# Mutating a minibinder against a Pseudonocardia GntR family transcriptional regulator

Target: MAAGANEARSRMVVDAVARQISDFELEPGERLTEEGLAKRYEVSRTPVREALTSLQEMGLVERLPAGGYAVRVVRLETVADLMVIWATLEELVIRLVARNADRASLERLLAQARDETSGDPMVEEQIHSELARLSGNQELVRLLGTIYSRTGPYRRLDGLNRRDEIHTDHVRILELLVDDHAEDARELMREHVERSHRFVEMLLRGGVRSVSFDASA

Starting binder: DDEDYEEIVAEIQEEFEKAAKEIKKLSKKSDNEEIKEAMKLLKKIEKLFKKLKKEQDKDDEDAVQYLFVAIMYLLAKLFIKIKKFKKKIK

A model of the two together, with the target as the first chain:
């Protein structure tokens, strides 16, 4: 009973901090203390301590030598390397989903994807997480979770820049899976991730011109 | 290339100024939580530009890369908010 409430509060803190890091509300190097987070989220220190441990395992924060935690700095070069790994893991996800996922689950996810029109990159990211879960491989879910966490800010910038294309890709990948066209789904996923990788490579070369800032539409 | 970088920063600053003008115009028509949130983002972006210039002077490449991406992300988010708000008030 008390353990269940503590776990729920810990999860709430993890989600809140992860969102703030992803939205650039918490800056790299920013110090995070148990007392500060407990006060901010109106919880005791126990769930906060657990949340900080989880955030560290996710690669979002790092423990400081002097004690305490800070938001982890993720280098753009590291992100580019992780994107290569990401591509391979997502292709494996598609292969496993094609073998293991039941049709009803895939159809439900497709319906959710079709109904999603917010353009929120975190919502589109959930499609990848749901596919990973449907793969049936718990270790793959864990590894991808780490990659999502460490690459998140850059992937989300790409997601805002290419909202419609990413949404179209996600829906089409799910349609192909529902229609039992696993190899086509795998190839599209590979191309989908590769386009995100190219965006990160463009950022490495100072390619801000590839980012659209259009409020007039 | 340092010349290309300066041009890129100038382009981002220009887009920020466009967003600031749009928010100012919209704030004259409405005073609600969405405008307050947009003004909060403007202040955050302005603070990040000041930090960007300081970190460029220090030649801290990691800090500059972070600030660059953060500014672009928040600015894109701000333009989306402006677009949504424009649809509501017609």

All structures and outcomes here are computed predictions, with no laboratory measurement behind them.

## L75M

The binder's Leu75, in helix 3, packs against the target's Phe213. Is L75M likely to reinforce the interaction?

Result: No, predicted binding stays about the same, so the starting binder remains the best design so far, against which each mutant is judged. The mutant's placement is uncertain, leaving methionine's contacts unknown.

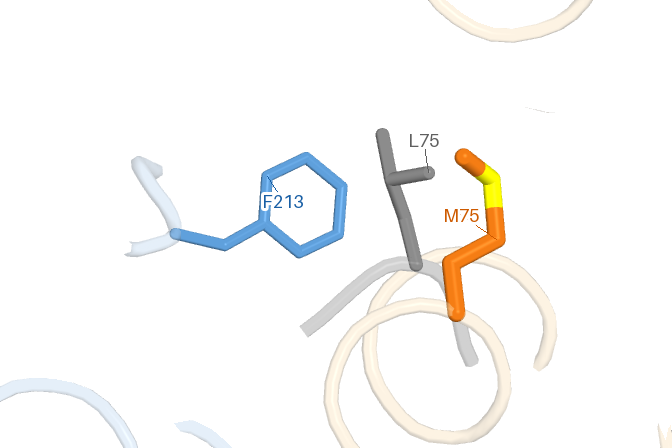
L75M near the target's Phe213, with the old side chain gray, the new one orange and target residues blue. In every panel, a dashed line is a polar contact in that particular model; the text counts only contacts that most of the models share.

## Y73L + L74F + L75R

The binder's Tyr73 hydrogen-bonds to the target's Asp23 and touches Phe24, Arg156, Leu157 and Leu160. Binder residues Leu74 and Leu75 meet the target's Phe24 and Phe213, respectively. Is this mutant likely to be stickier?

Result: No, it is predicted to be less sticky and is dropped. No reliable pose emerges. Losing tyrosine's hydroxyl or placing a charge against a nonpolar ring could each contribute.

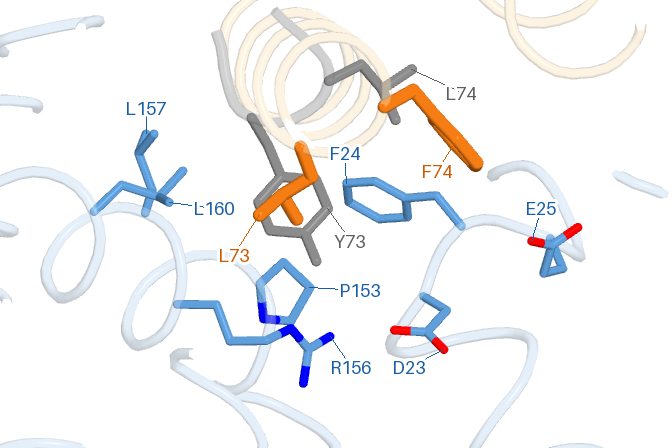
Y73L and L74F near the target's Asp23, Phe24, Arg156, Leu157 and Leu160.

## Y66W

The binder's Tyr66, in helix 3, rests on the target's loop residues Phe24 and Pro28. Could Y66W weaken the interaction?

Result: Unlikely; it is predicted to strengthen it and is carried forward. Tryptophan keeps those contacts and adds the target's Glu27, suggesting that its broader ring covers the loop better.

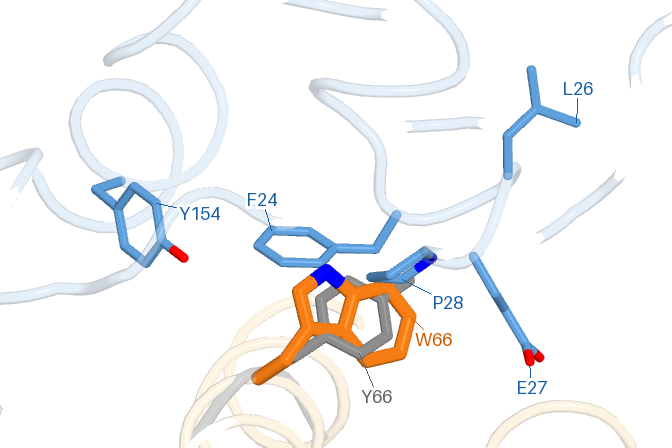
Y66W near the target's Phe24, Glu27 and Pro28.

## A70Q

A helical turn along, the binder's Ala70 also touches the target's Phe24. Is A70Q likely to reinforce the interaction?

Result: No, it is predicted to undermine it and is discarded. The model cannot place this mutant confidently, but a longer, polar side chain may fit poorly against the ring.

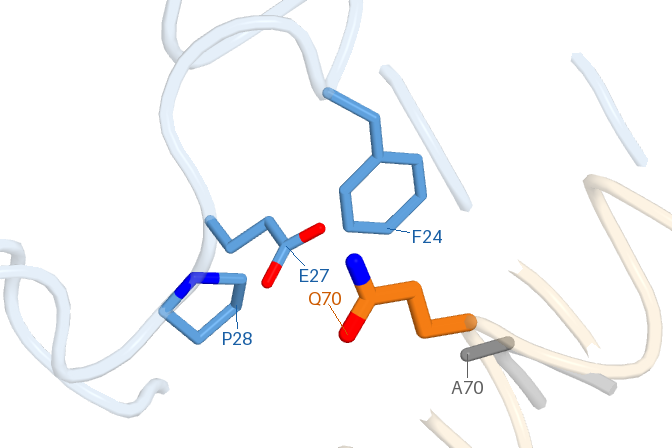
A70Q near the target's Phe24, Glu27 and Pro28.

## K51V + K83E

The binder's Lys51, in helix 2, forms a salt bridge with the target's Glu27, and its Lys83 touches the target's Ala215. Are these mutations likely to make the binder stickier?

Result: No, predicted stickiness falls, and neither is kept. The pose is uncertain. Valine cannot form the salt bridge, and glutamate might repel the target's Asp214, so either could be responsible.

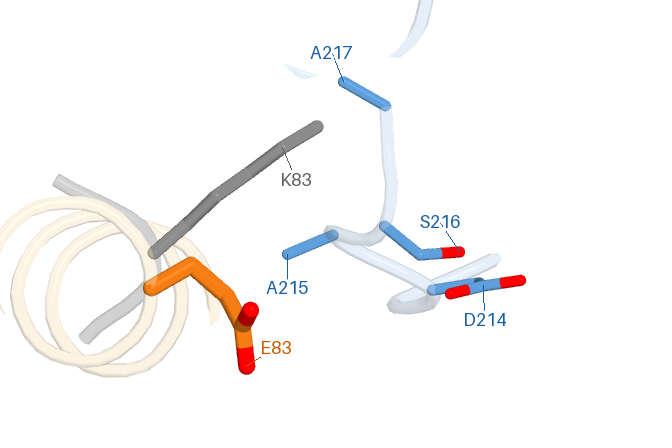
K83E near the target's Asp214 and Ala215.

## E15M

The binder's Glu15, in helix 1, lies against the target's Phe213. Could E15M weaken the interaction?

Result: Unlikely; predicted binding stays similar, and Glu15 is retained. Methionine touches the same ring, but the binder shifts. Gains, such as its Phe68 meeting the target's Val208, may offset losses, such as its Ile12 leaving that residue.

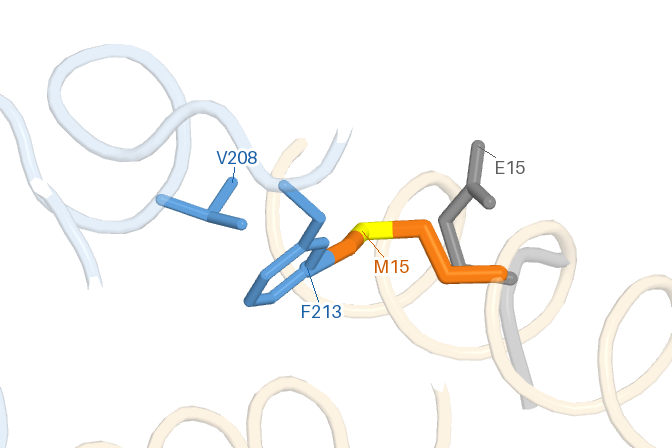
E15M near the target's Val208 and Phe213.

## L48V

The binder's Leu48, in helix 2, only grazes the target's Glu27. Is L48V likely to reinforce the interaction?

Result: No, the modelled interaction is undermined, so leucine stays. Valine grazes the same residue, and the contacts do not explain the decline. Valine's lower preference for helices is one possibility.

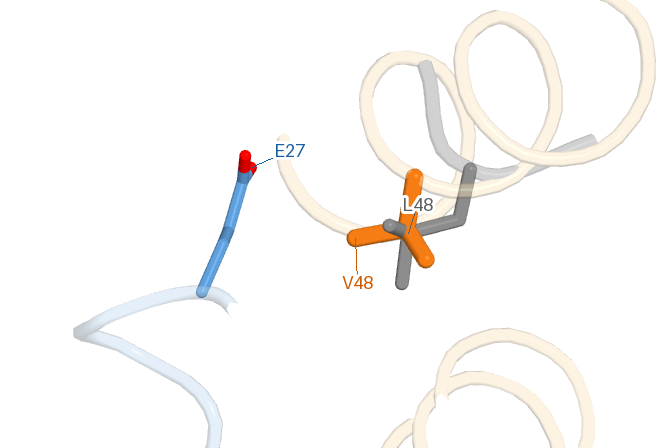
L48V near the target's Glu27.

## W66R

The binder's Trp66 covers the target's Phe24, Glu27 and Pro28. Is W66R likely to make the binder stickier?

Result: No, it is expected to be less sticky, and tryptophan stays. No dependable pose is found. Although arginine could in principle pair with the target's Glu27, this patch seems to favor a broad aromatic surface.

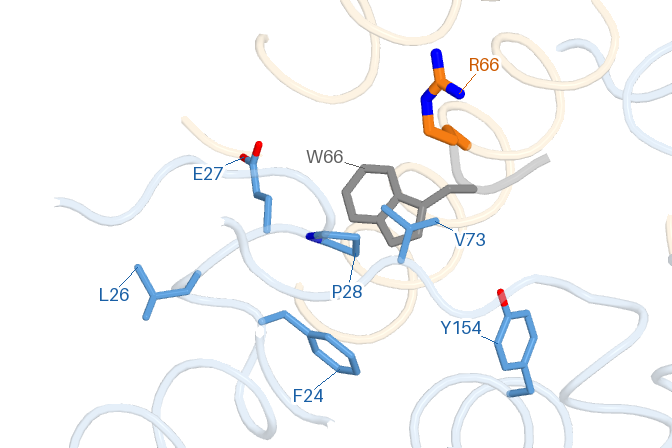
W66R near the target's Phe24, Glu27 and Pro28.

## A76L

The binder's Ala76, in helix 3, hardly reaches the target's Leu160 and Phe213. Could A76L weaken the interaction?

Result: Unlikely; predicted binding strengthens, and A76L joins Y66W in the best design so far. Leucine packs against both residues and the target's Asn161, probably filling a largely nonpolar space that alanine leaves open.

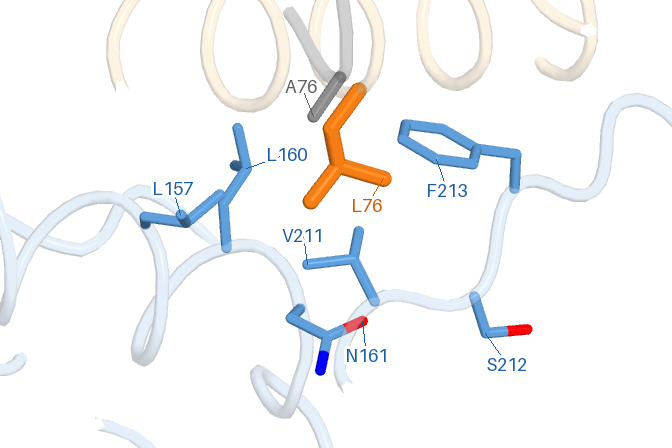
A76L near the target's Leu160, Asn161 and Phe213.

## D62A + V69A

The binder's Asp62 touches the target's Val73 and forms a salt bridge with its Arg75. The binder's Val69 meets the target's Phe24 and Tyr154. Are these mutations likely to reinforce the interaction?

Result: Yes, the prediction improves, and both are kept. The binder's Ala62 makes little contact, but its Glu61 takes over the salt bridge. Its Ala69 retains both aromatic partners and may let the helix sit more comfortably, though neither mutation can be credited alone.

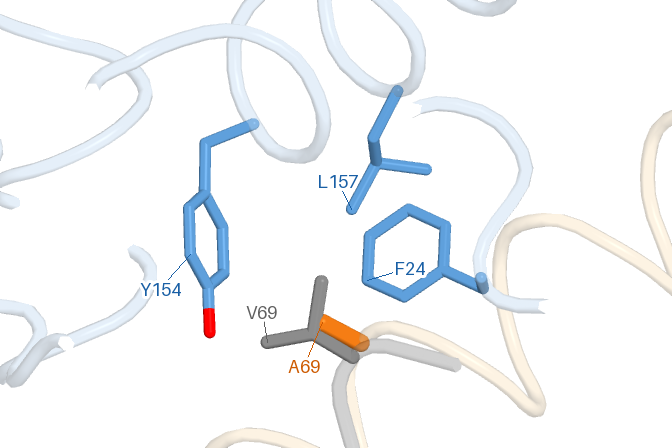
V69A near the target's Phe24 and Tyr154.

## L76H + K77V + F79V

The binder's Leu76 touches the target's Leu160, Asn161 and Val211. Its Lys77 also meets the target's Leu160, and its Phe79 lies on the target's Phe213 and Ala215. Is this mutant likely to be stickier?

Result: No, it is predicted to be less sticky and is set aside. Histidine touches the target's Leu160 and hydrogen-bonds to its backbone, but neither valine makes steady contact. The combined loss of packing probably outweighs the new bond.

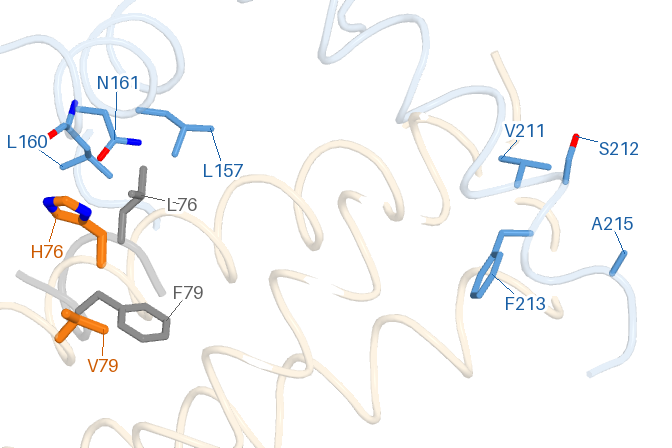
L76H and F79V near the target's Leu160, Asn161, Val211, Phe213 and Ala215.

## F79Y

The binder's Phe79, late in helix 3, packs against the target's Phe213 and Ala215. Could F79Y weaken the interaction?

Result: Unlikely; computed binding is similar, and phenylalanine stays. Tyrosine keeps both contacts, suggesting that the ring does the work and the hydroxyl adds little.

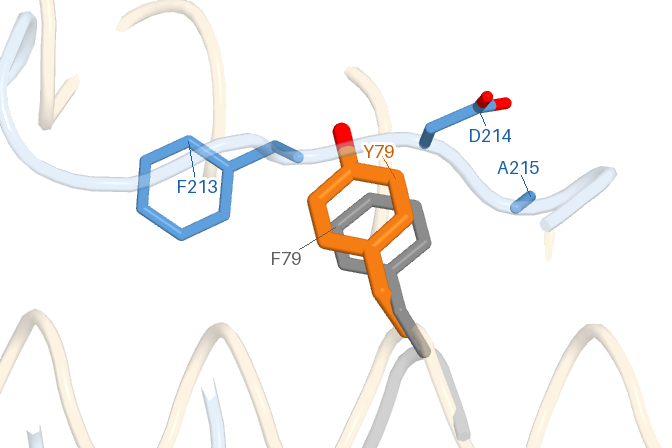
F79Y near the target's Phe213 and Ala215.

## Q65K + L67Y + I80E

The binder's Gln65 touches the target's Leu76 and hydrogen-bonds to its backbone. The binder's Leu67 has no steady partner, while its Ile80 meets the target's Leu160 and Arg163. Are these mutations likely to reinforce the interaction?

Result: No, predicted binding is left much as is, and none is adopted here. Lysine and glutamate form salt bridges with the target's Glu77 and Arg163, respectively, and tyrosine hydrogen-bonds to its Glu27. Losing the backbone bond, the packing on the target's Leu160 and the bridge to its Arg75 may cancel these gains.

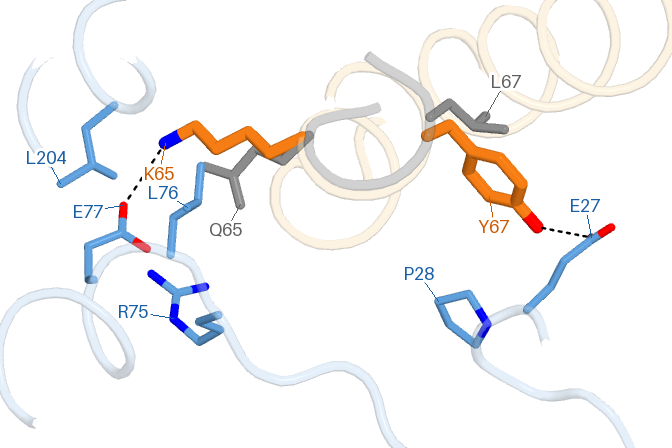
Q65K and L67Y near the target's Glu27, Leu76 and Glu77.

## K87R

The binder's Lys87, near its C-terminus, has no lasting contact with the target. Is K87R likely to make the binder stickier?

Result: No, predicted stickiness is essentially unchanged, so lysine stays. Arginine reaches the target's terminal Ala217, but such a peripheral contact probably contributes little.

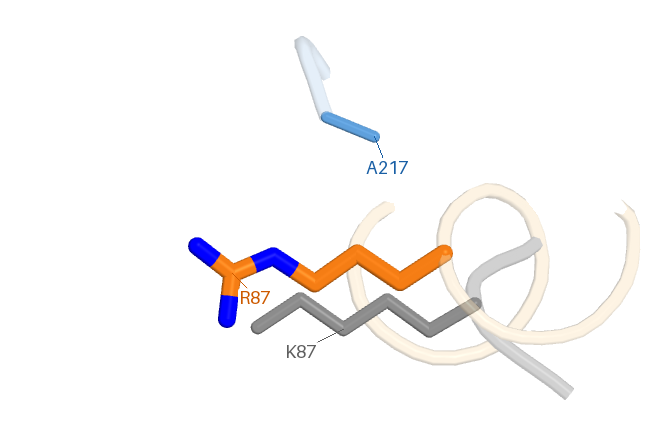
K87R near the target's Ala217.

## E7K + I8V + L67Y

The binder's Glu7 and Leu67 currently lack steady partners, while its Ile8, in helix 1, touches the target's Gly206 and Val208. Could these mutations weaken the interaction?

Result: Unlikely; they are predicted to strengthen it, and all are carried forward. Tyrosine hydrogen-bonds to the target's Glu27 and packs against it and Pro28. Lysine finds no steady partner, and valine keeps only the target's Gly206. Better coverage of the loop by tyrosine is a plausible cause, but L67Y is never tried alone, and its earlier combination brings no gain.

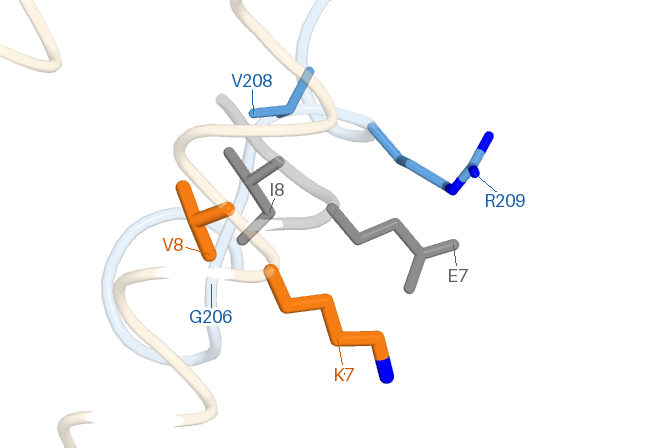
E7K and I8V near the target's Gly206, Val208 and Arg209.

## I12L + I80E

The binder's Ile12 just brushes the target's Val208, and its Ile80 rests on the target's Leu160 and Arg163. Are these mutations likely to reinforce the interaction?

Result: No, the prediction is about the same, and both isoleucines stay. Leucine packs against the target's Val208, while glutamate trades packing for a salt bridge with its Arg163. The binder's Lys83 loses a bridge to the target's Asp214, so the changes may balance.

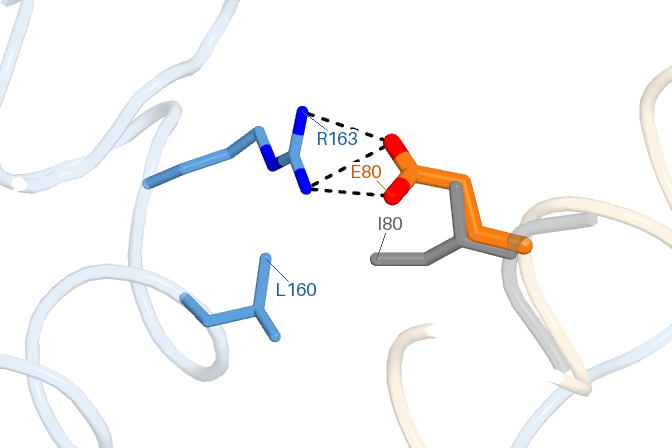
I80E near the target's Leu160 and Arg163.

## A69Q

The binder's Ala69 sits against the target's Phe24 and Tyr154. Is A69Q likely to make the binder stickier?

Result: No, it is predicted to be far less sticky and is dropped. Glutamine hydrogen-bonds to the backbone of the target's Val74, but the binder shifts and this position loses both aromatic partners. The site accepts alanine or valine and seems too tight for a longer, polar side chain.

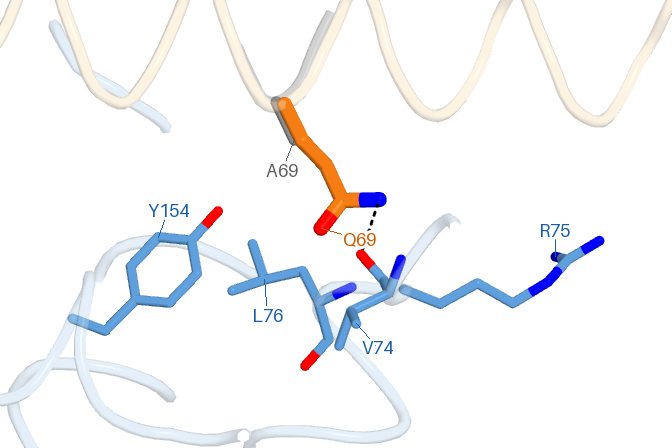
A69Q near the target's Val74 and Tyr154, with the old binder laid onto the new pose.

## W66G + M72L

The binder's Trp66 now spans the target's Phe24, Leu26, Glu27, Pro28 and Val73, and its backbone hydrogen-bonds to the target's Tyr154. The binder's Met72 meets the target's Leu157, Leu203, Val211 and Phe213. Could these mutations weaken the interaction?

Result: Yes, predicted binding weakens greatly, and neither is kept. Glycine scarcely touches the target, leucine reaches only its Leu157 and Val208, and the binder's Tyr67 loses the target's Glu27. Removing the large ring probably matters, in line with the other mutants at position 66, but M72L may share the cost.

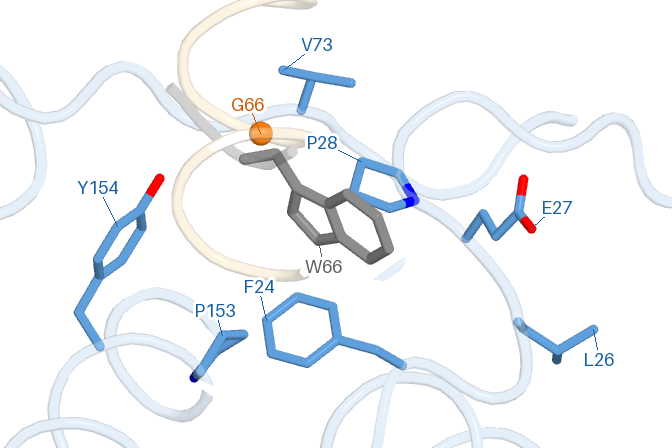
W66G near the target's Phe24, Leu26, Glu27, Pro28 and Tyr154.

## The best design overall

The best design carries E7K + I8V + D62A + Y66W + L67Y + V69A + A76L. It has a confidently modelled interface and is predicted to bind far better than the starting binder.

Final binder: DDEDYEKVVAEIQEEFEKAAKEIKKLSKKSDNEEIKEAMKLLKKIEKLFKKLKKEQDKDDEAAVQWYFAAIMYLLLKLFIKIKKFKKKIK

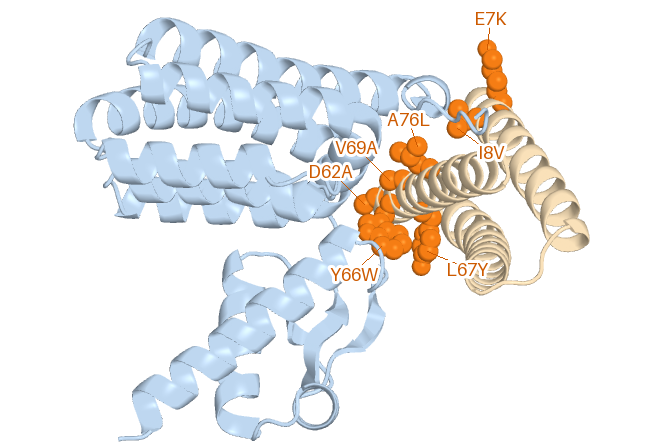
The final complex, with the target pale blue, the binder pale orange and side chains that differ from the start as orange spheres.

## What this target wants from a binder

Helix 3 carries most of the modelled interface. The predictions favor tryptophan at binder position 66, spread over the target's loop from Phe24 to Pro28, and leucine at 76, against the target's Leu160. Single mutations support both. They also favor small, nonpolar side chains at binder positions 69 and 70, facing the target's Phe24.

With less certainty, the predictions favor tyrosines at binder positions 67 and 73, which combine packing with hydrogen bonds to the target's Glu27 and Asp23, respectively. The binder's Met72 and an aromatic ring at 79 suit the surface around the target's Phe213. At the edges, the binder's Glu11, Lys51, Glu61 and Lys83 pair with the target's Arg209, Glu27, Arg75 and Asp214, in that order.

The predictions disfavor glutamine at binder positions 69 and 70, losing the ring at 66, and valine at 48. Mutants that exchange nonpolar packing for new hydrogen bonds or salt bridges bring no predicted gain.